# Fitting a nanobody to an acyltransferase domain

An isoleucine on a helix, flanked by charged residues, marked the site where a nanobody met its target, a 2-oxoacid dehydrogenase acyltransferase catalytic domain-containing protein. All structures here were computed, and calculation, not experiment, decided whether a mutation strengthened, weakened or maintained binding.

Target: MRKTVASRLTEAKQNVPHFYLRKEIIIDELLIVRSRMNEHLAKTNSKLSINDFIIKACALALQAVPAANSVWAGDKILQLKPSDIAIAVAVEDGLFTPVIRDAEAKTLSNLSKEMKELAEKARSKKLMPNEYQGGSFSISNLGMFGIDNFDAVINPPHGAILAVGAGLKKPIVNEDNTITIASVMSLTLSVDHRVIDGALGAELMQNITKYLEDPVLMMA

Starting nanobody: QVQLQESGGGLVQAGGSLRLSCAVSGSTVRISLMGWYRQAPGKQREFVASILGGGLPSYRDSVKGRFTISRDNAKNTVYLQMNSLKPEDTAVYYCNAASPSDDDWDEVTDYWGQGTQVTVSS

Here is the predicted structure of the unmutated complex.
């Protein structure tokens, strides 16, 4: 398993021309919305994580920017229709990337349940090939390790990967030039530059951050 | 210290209107959610309306269509326009503001005003 991951990551770094876009976002509204939803969901023994919102935001962003929902297929670009999102799960012997299919069409609660099930299968090494292959987009979150930001390696043949950093309290400058303390999170989008140019990558990132900074838009 | 100052309460006849306002001052933390709760004598405090910084409101079902919440982010002020008031709307109305907790990202810190009396006579 580790040797296969090493071979894939080596190929990605050597053969995939990476381009990086980084943005710091304010997650204060996201944290409040999640807390309020979890108060209601406690009645049904469900609990949403920040990753559930990130997955949904990416899925919706790929629908808003369909050209970015693409993979490199040798000598051509293949554009996918559904937002199939792979999520990096660390396990004892390496890294698995279970795929949530049609993530744009799933409620946050159903997406959260599916993510928990896939993560458990990954840790117990029970993932079937159709549960970790496919999709166009990956998410890697190292926030639990206190990492501010990082440049993630694309998981081929995906067109992009989103690196998620830690939530931090920081002073920010508001539009009226006042300073307040906000909860912020750094996002780094790695794109395969053969598939996603700078303008397309920027458009995708803008949509991801729109949903995360105004999370009620994800529930429409 | 975060301070919430309500105004606009009073006595009004059924079918009338009132506009509540609440200014938030003294916060070094970004205020992400503002809203209104109410409490009638001998009853529990209940949710009335809330609004996020992006302007999307939420309402208690019994006030939908009659009450409108709005917010001026530059003034850190939230408003509640109450139309078609009924005697059952009689309560002390409390301004609420919320931000993520400093110590626990699963928690929010709520700030409360002193309350303003709204009395709707039949």
């Amino acid at each position: 398993m580790r040797k296969t991951v090493a071979s894939r990551l080596t190929e990605a770094k050597q053969n995939v021309p990476h381009f990086y876009l980084r943005k710091e976002i304010i997650i204060d509204e996201l944290l409040i919305v999640r807390s309020r939803m979890n108060e209601h969901l406690a009645k049904t023994n469900s609990k949403l994580s920040i990753n559930d919102f990130i997955i949904k935001a990416c899925a919706l962003a790929l629908q808003a920017v369909p050209a970015a929902n693409s993979v490199w297929a040798g000598d051509k670009i293949l554009q996918l229709k559904p937002s199939d999102i792979a999520i990096a799960v660390a396990v004892e012997d390496g890294l698995f990337t279970p795929v949530i299919r049609d993530a744009e069409a799933k409620t946050l609660s159903n997406l959260s349940k599916e993510m928990k099930e896939l993560a458990e299968k990954a840790r117990s090494k029970k993932l079937m090939p159709n549960e970790y292959q496919g999709g166009s987009f990956s998410i890697s979150n190292l926030g639990m390790f206190g990492i501010d930001n990082f440049d993630a390696v694309i998981n081929p043949p995906h067109g992009a990967i989103l690196a998620v950093g830690a939530g931090l309290k920081k002073p920010i400058v508001n539009e009226d030039n006042t300073i307040t303390i906000a909860s912020v999170m750094s996002l780094t989008l790695s794109v395969d530059h053969r598939v996603i140019d700078g303008a397309l990558g920027a458009e995708l990132m803008q949509n991801i951050t729109k949903y995360l900074e105004d999370p009620v838009l994800m529930m429409a | 210290q975060v301070q919430l100052q309500e105004s606009g309460g009073g006595l009004v006849q059924a079918g009338g209107s009132l506009r509540l306002s609440c200014a938030v001052s003294g916060s070094t933390v970004r205020i992400s959610l503002m809203g209104w709760y109410r409490q009638a004598p001998g009853k529990q405090r209940e949710f009335v309306a809330s609004i996020l910084g992006g302007g999307l409101p939420s309402y208690r079902d019994s006030v939908k269509g009659r009450f409108t919440i709005s917010r001026d982010n530059a003034k850190n002020t939230v408003y509640l326009q109450m139309n078609s008031l009924k005697p059952e709307d009689t309560a002390v109305y409390y301004c609420n503001a919320a931000s993520p907790s400093d110590d626990d990202w699963d928690e929010v810190t709520d700030y409360w005003g002193q309350g303003t009396q709204v009395t709707v006579s039949s």

Numbering runs sequentially along each chain, without an antibody scheme. All three binding loops, CDR1 to CDR3, touched the helix bearing that isoleucine, target Ile32. Each round made two mutations in the running best, initially the starting nanobody. Residues belong to the nanobody unless assigned to the target.

## Round 1: glutamine in place of Leu33, isoleucine in place of Pro100

Leu33 in CDR1 rested on target Ile32, and Pro100 in CDR3 on target Asp28, Leu31 and Ile32. The variant scored below the starting design. It had no reliable pose, so contacts could not explain why.

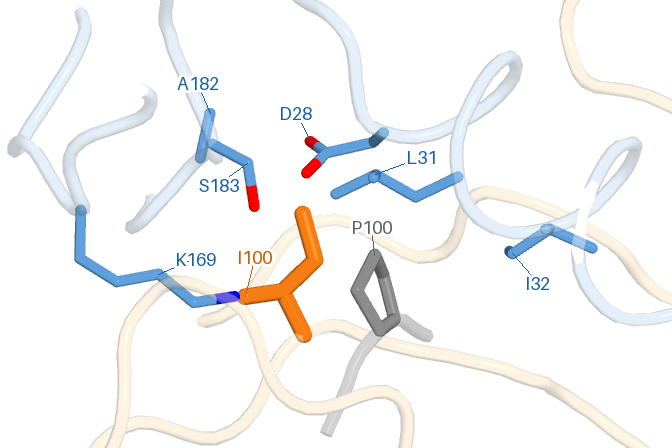
Isoleucine in place of Pro100, overlaid on the earlier pose near target Asp28, Leu31 and Ile32, with old side chains gray, new ones orange and target residues blue. Here and below, any dashes link polar atoms that lie close in one sampled model; the text goes by what most predictions agree on, which may be fewer bonds.

## Round 2: arginine in place of Gly53, alanine in place of Ser101

Gly53 in CDR2 made a backbone hydrogen bond to target Glu29, while Ser101 in CDR3 grazed target Lys169. The modelled interface improved greatly, and both mutations were kept. Neither new residue made much contact, but Arg30 gained a salt bridge to target Glu29 and packing against target Ala182, suggesting an indirect benefit.

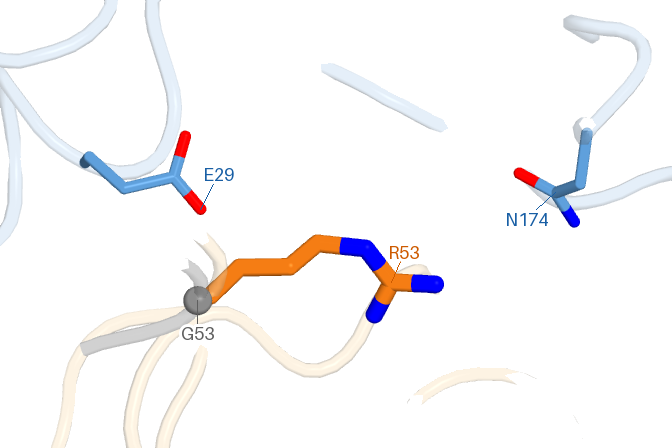
Arginine in place of Gly53, beside target Glu29 and Asn174.

## Round 3: serine in place of Thr28, glutamate in place of Leu33

In CDR1, Thr28 hydrogen-bonded backbone to backbone with target Ile181, and Leu33 touched target Ile32. The calculation strongly disfavored this pair, and no dependable pose emerged. A charge against that hydrophobic isoleucine may have been costly.

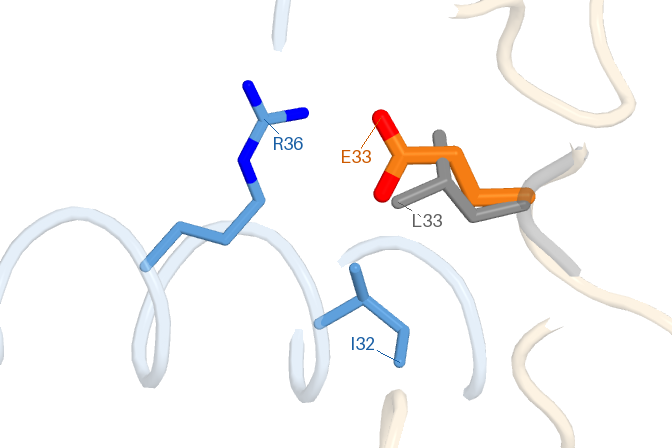
Glutamate in place of Leu33, overlaid on the earlier pose near target Ile32 and Arg36.

## Round 4: phenylalanine in place of Leu52, serine in place of Asp104

Leu52 in CDR2 lay against target Glu29; Asp104 in CDR3 had no steady partner. This design outperformed the running best in silico and replaced it. Phe52 additionally reached target Ile32, Val33 and Val216, plausibly covering more hydrophobic surface. Ser104 found no steady contact, while Arg53 gained a salt bridge to target Glu175.

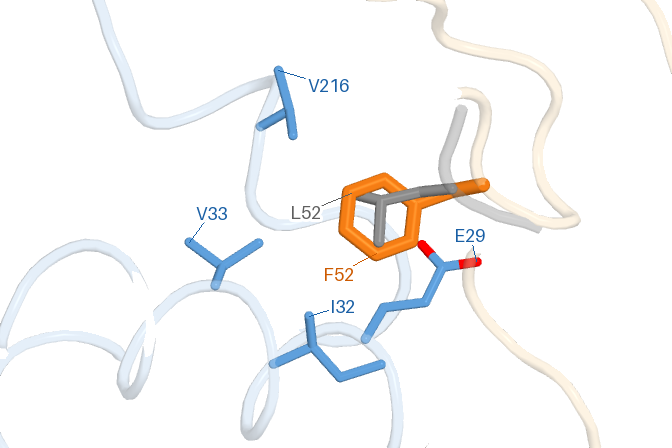
Phenylalanine in place of Leu52, among target Glu29, Ile32, Val33 and Val216.

## Round 5: valine in place of Pro100, glutamate in place of Asp102

Pro100 touched target Asp28, Leu31 and Ile32, and nearby Asp102 brushed target Lys169. Together the mutations were predicted to be helpful and were carried forward. Val100 lost target Ile32, and Glu102 remained peripheral. However, Arg30 recovered a salt bridge to target Glu29 lost in the previous round, and Ser32 hydrogen-bonded to that glutamate, so CDR1 may have settled better.

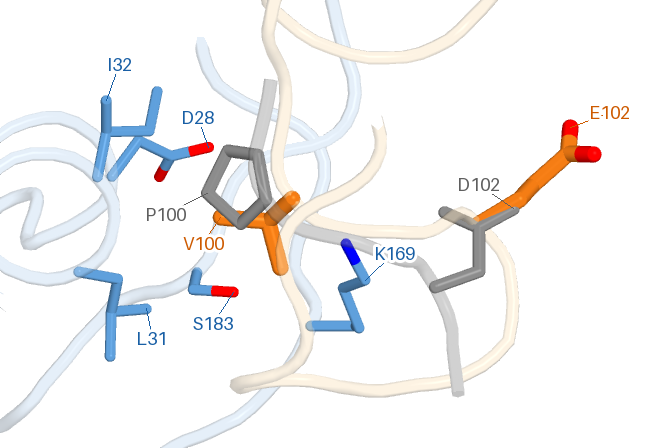
Valine in place of Pro100 and glutamate in place of Asp102, near target Asp28, Leu31 and Lys169.

## Round 6: threonine in place of Arg53, glutamine in place of Asp110

Arg53 now lay against target Asn174 and formed salt bridges with target Glu175 and Asp176; Asp110 in CDR3 paired with target Arg36. The modelled interface deteriorated. Both neutral replacements lost their salt bridges, and Arg30 and Ser32 released target Glu29, any of which could have contributed.

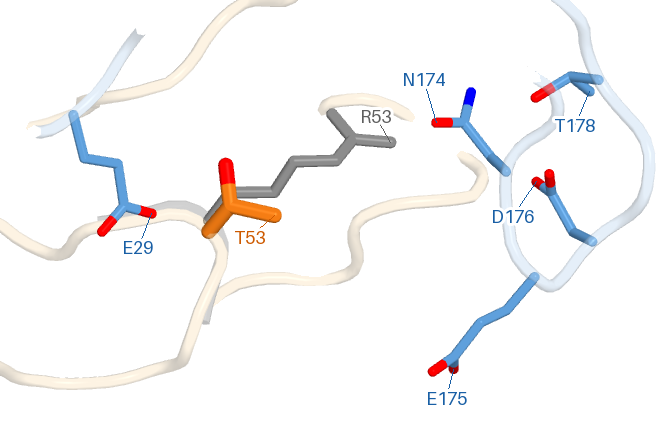
Threonine in place of Arg53, near target Glu29, Glu175 and Asp176.

## Round 7: phenylalanine in place of Arg53, threonine in place of Val108

Arg53 engaged the target's acidic loop, while Val108 in CDR3 sat against target Leu31, Ile32 and Ser35. The variant scored level with the running best, which stayed. Phe53 lost the salt bridges, but Thr108 preserved valine's packing and hydrogen-bonded to target Ser35. Either that compensated, or bulk at position 53 mattered more than charge.

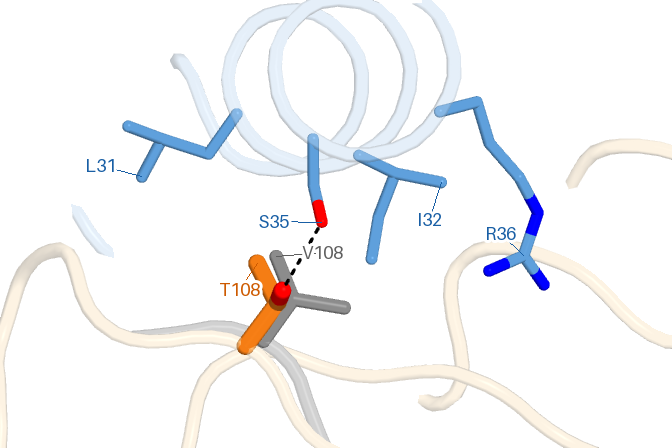
Threonine in place of Val108, beside target Leu31, Ile32 and Ser35.

## Round 8: leucine in place of Phe52, serine in place of Asp110

Phe52 covered target Glu29, Ile32, Val33 and Val216, and Asp110 paired with target Arg36. The changes were predicted to be harmless but were not adopted. Leu52 retained only target Glu29, and Ser110 had no steady partner. Apparently neither the ring nor this salt bridge was essential, which tempers the packing explanation for round 4.

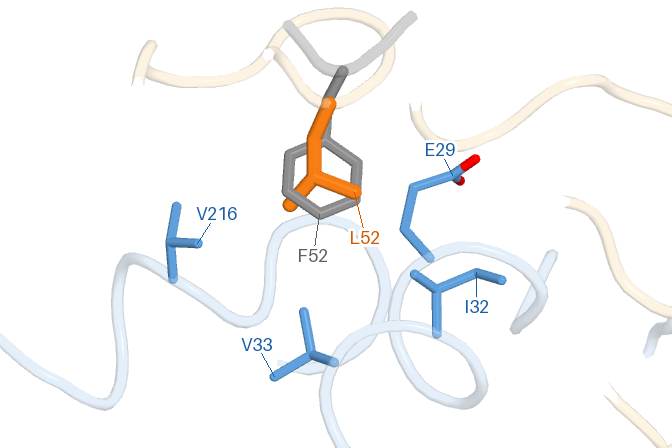
Leucine in place of Phe52, near target Glu29, Ile32, Val33 and Val216.

## Round 9: alanine in place of Leu33, histidine in place of Asn96

Leu33 leaned on target Ile32, while Asn96 in CDR3 skimmed target Arg36. This variant underperformed in silico. His96 stayed marginal, Ala33 scarcely reached the isoleucine, and Trp105 lost target Ile50. Reduced hydrophobic packing was a plausible cause.

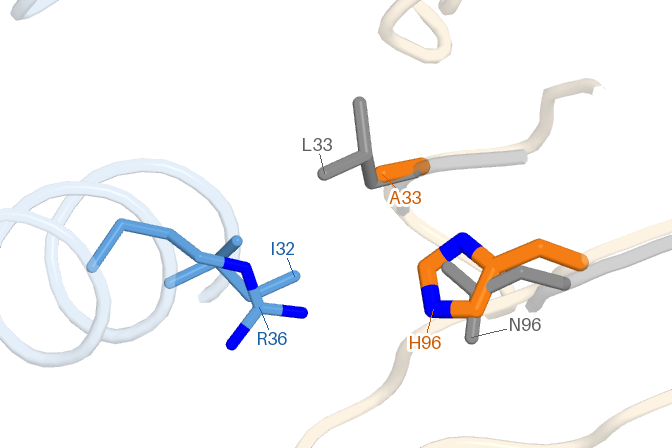
Alanine in place of Leu33 and histidine in place of Asn96, near target Ile32 and Arg36.

## Round 10: asparagine in place of Thr28, proline in place of Val100

Thr28 held the backbone of target Ile181, and Val100 touched target Asp28 and Leu31. The calculation disfavored the pair. Asn28 kept the backbone bond and Pro100 regained target Ile32, but Arg30 and Ser32 lost their bonds to target Glu29. This mirrored round 5, hinting that position 100 influenced how CDR1 sat.

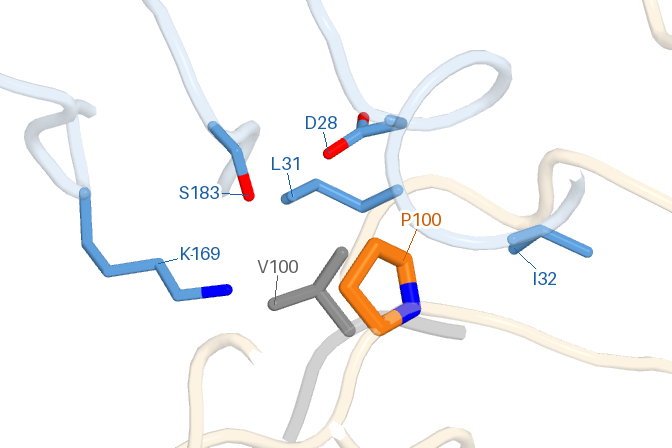
Proline in place of Val100, beside target Asp28, Leu31 and Ile32.

## Round 11: glycine in place of Arg53, isoleucine in place of Val100

Arg53 bridged to target Glu175 and Asp176; Val100 met target Asp28 and Leu31. The result scored below the running best. Ile100 kept valine's partners, but Gly53 lost the acidic loop, and Arg30 lost its bonds to target Glu29 and Asn174. Those polar losses may explain the decline.

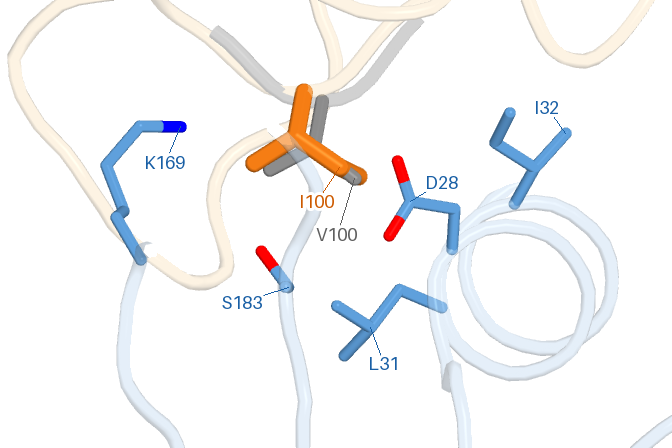
Isoleucine in place of Val100, beside target Asp28 and Leu31.

## Round 12: isoleucine in place of Val100, leucine in place of Val108

Both valines touched target Leu31, with Val108 also reaching target Ile32 and Ser35. The modelled interface deteriorated sharply. Ile100 kept its partners, Leu108 lost target Leu31, and Ser32 lost its hydrogen bond to target Glu29. Two larger side chains may have crowded the helix.

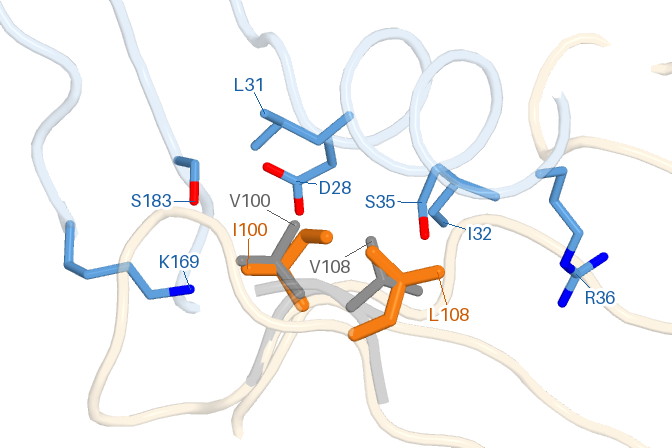
Isoleucine in place of Val100 and leucine in place of Val108, around target Leu31, Ile32 and Ser35.

## Round 13: glycine in place of Arg53, serine in place of Ala101

Arg53 contacted the target's acidic loop, and the Ala101 backbone hydrogen-bonded to target Lys169. Reverting both was predicted to be harmful. Ser101 preserved its bond, whereas Gly53 lost the loop and CDR1's bonds to target Glu29 disappeared. Position 53 seemed the likelier cause.

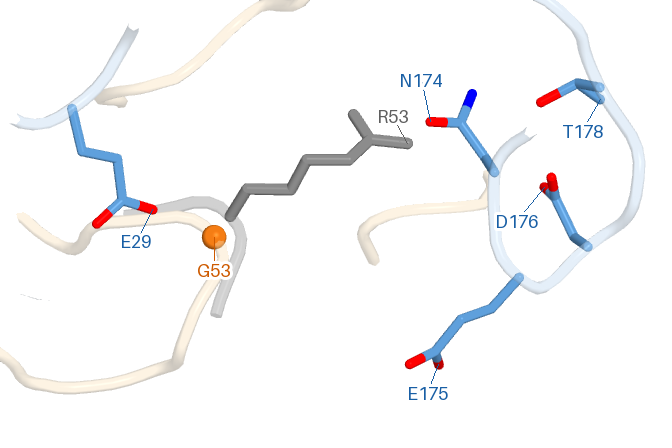
Glycine in place of Arg53, near target Glu29, Glu175 and Asp176.

## Round 14: proline in place of Leu33, phenylalanine in place of Ser104

Leu33 touched target Ile32, and Ser104 by now made a backbone hydrogen bond to target Lys169. The variant scored far below the running best. Pro33 still met the isoleucine, but Phe104 had no steady contact, and Trp105 lost its backbone bond to target Ser183. Either mutation might have distorted its loop.

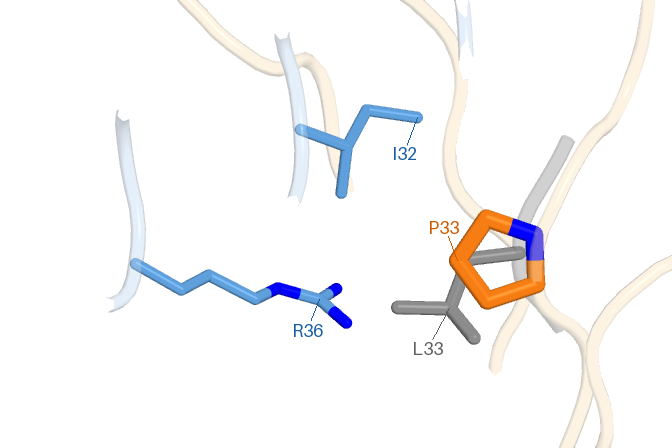
Proline in place of Leu33, near target Ile32 and Arg36.

## Round 15: tryptophan in place of Ser99, tyrosine in place of Asp106

In CDR3, Ser99 grazed target Ile32 and Asp106 rested against target Leu31. In silico, the design underperformed badly. Both rings made only glancing contact, and CDR1 again lost its bonds to target Glu29, suggesting that the added bulk disturbed the fit.

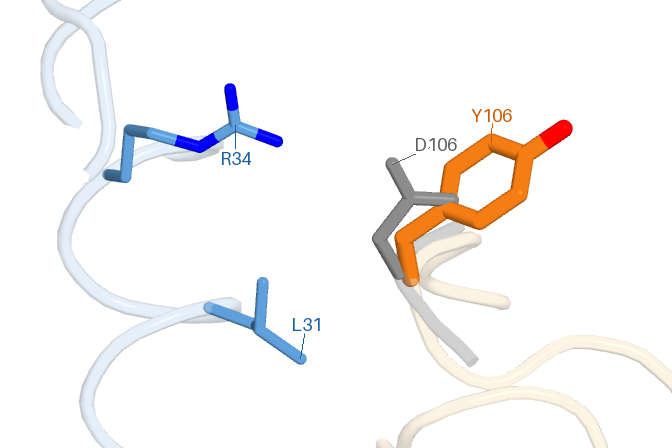
Tyrosine in place of Asp106, near target Leu31 and Arg34.

## Round 16: tyrosine in place of Arg30, histidine in place of Trp105

Arg30 in CDR1 packed against target Ile26, Asp28 and Ala182 and bonded to target Glu29, Asn174 and Ile181. Trp105 in CDR3 nestled among target Ile27, Leu31, Ile50, Gly167 and Leu168. The calculation strongly disfavored this variant, which had no trustworthy pose. Two anchors had probably been removed, though their separate contributions remained unknown.

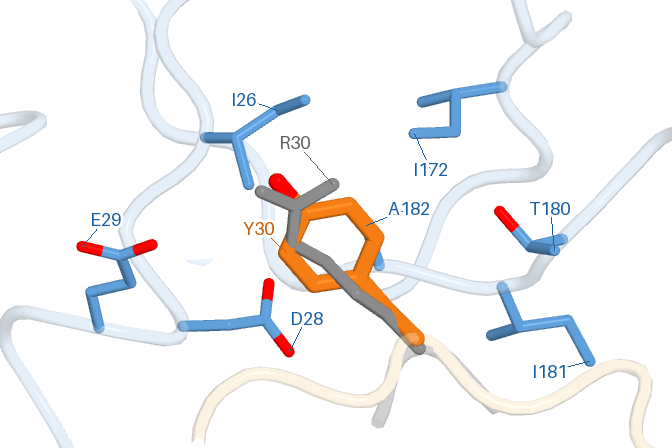
Tyrosine in place of Arg30, near target Ile26, Asp28, Glu29 and Ile181.

## What this target wants from a binder

The overall best came from round 5 and scored far above the start, with a confidently predicted interface. It carried Phe52, Arg53, Val100, Ala101, Glu102 and Ser104.

Final nanobody: QVQLQESGGGLVQAGGSLRLSCAVSGSTVRISLMGWYRQAPGKQREFVASIFRGGLPSYRDSVKGRFTISRDNAKNTVYLQMNSLKPEDTAVYYCNAASVAEDSWDEVTDYWGQGTQVTVSS

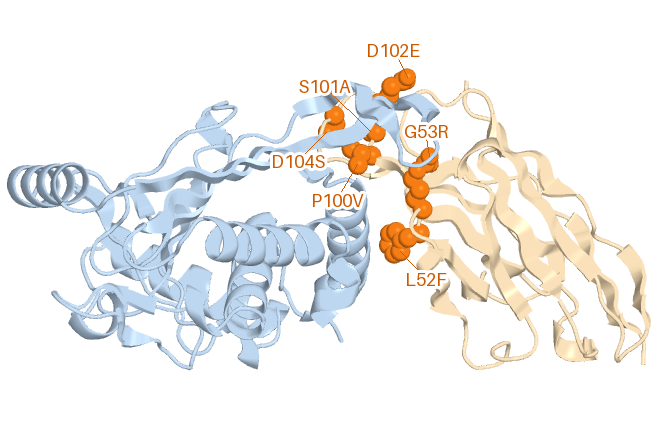
The final complex, with the target pale blue, the nanobody pale orange and mutated side chains as orange spheres.

Because mutations came in pairs, individual preferences remain inferences. The predictions favor Arg30 and Ser32 bonding to target Glu29, CDR1's backbone pairing with target Ile181, and Trp105 filling the hydrophobic patch beside target Leu31. Around target Leu31 and Ile32, they favor leucine at position 33, valine at 100, and compact valine or threonine at 108. Position 53 appears to suit a large side chain, such as arginine facing the acidic loop, while 52 accepted phenylalanine or leucine and the salt bridge from 110 seemed dispensable.

The predictions discourage replacing Leu33, shrinking Arg53, exchanging Arg30 and Trp105 together, or adding bulk to CDR3 beside the target helix.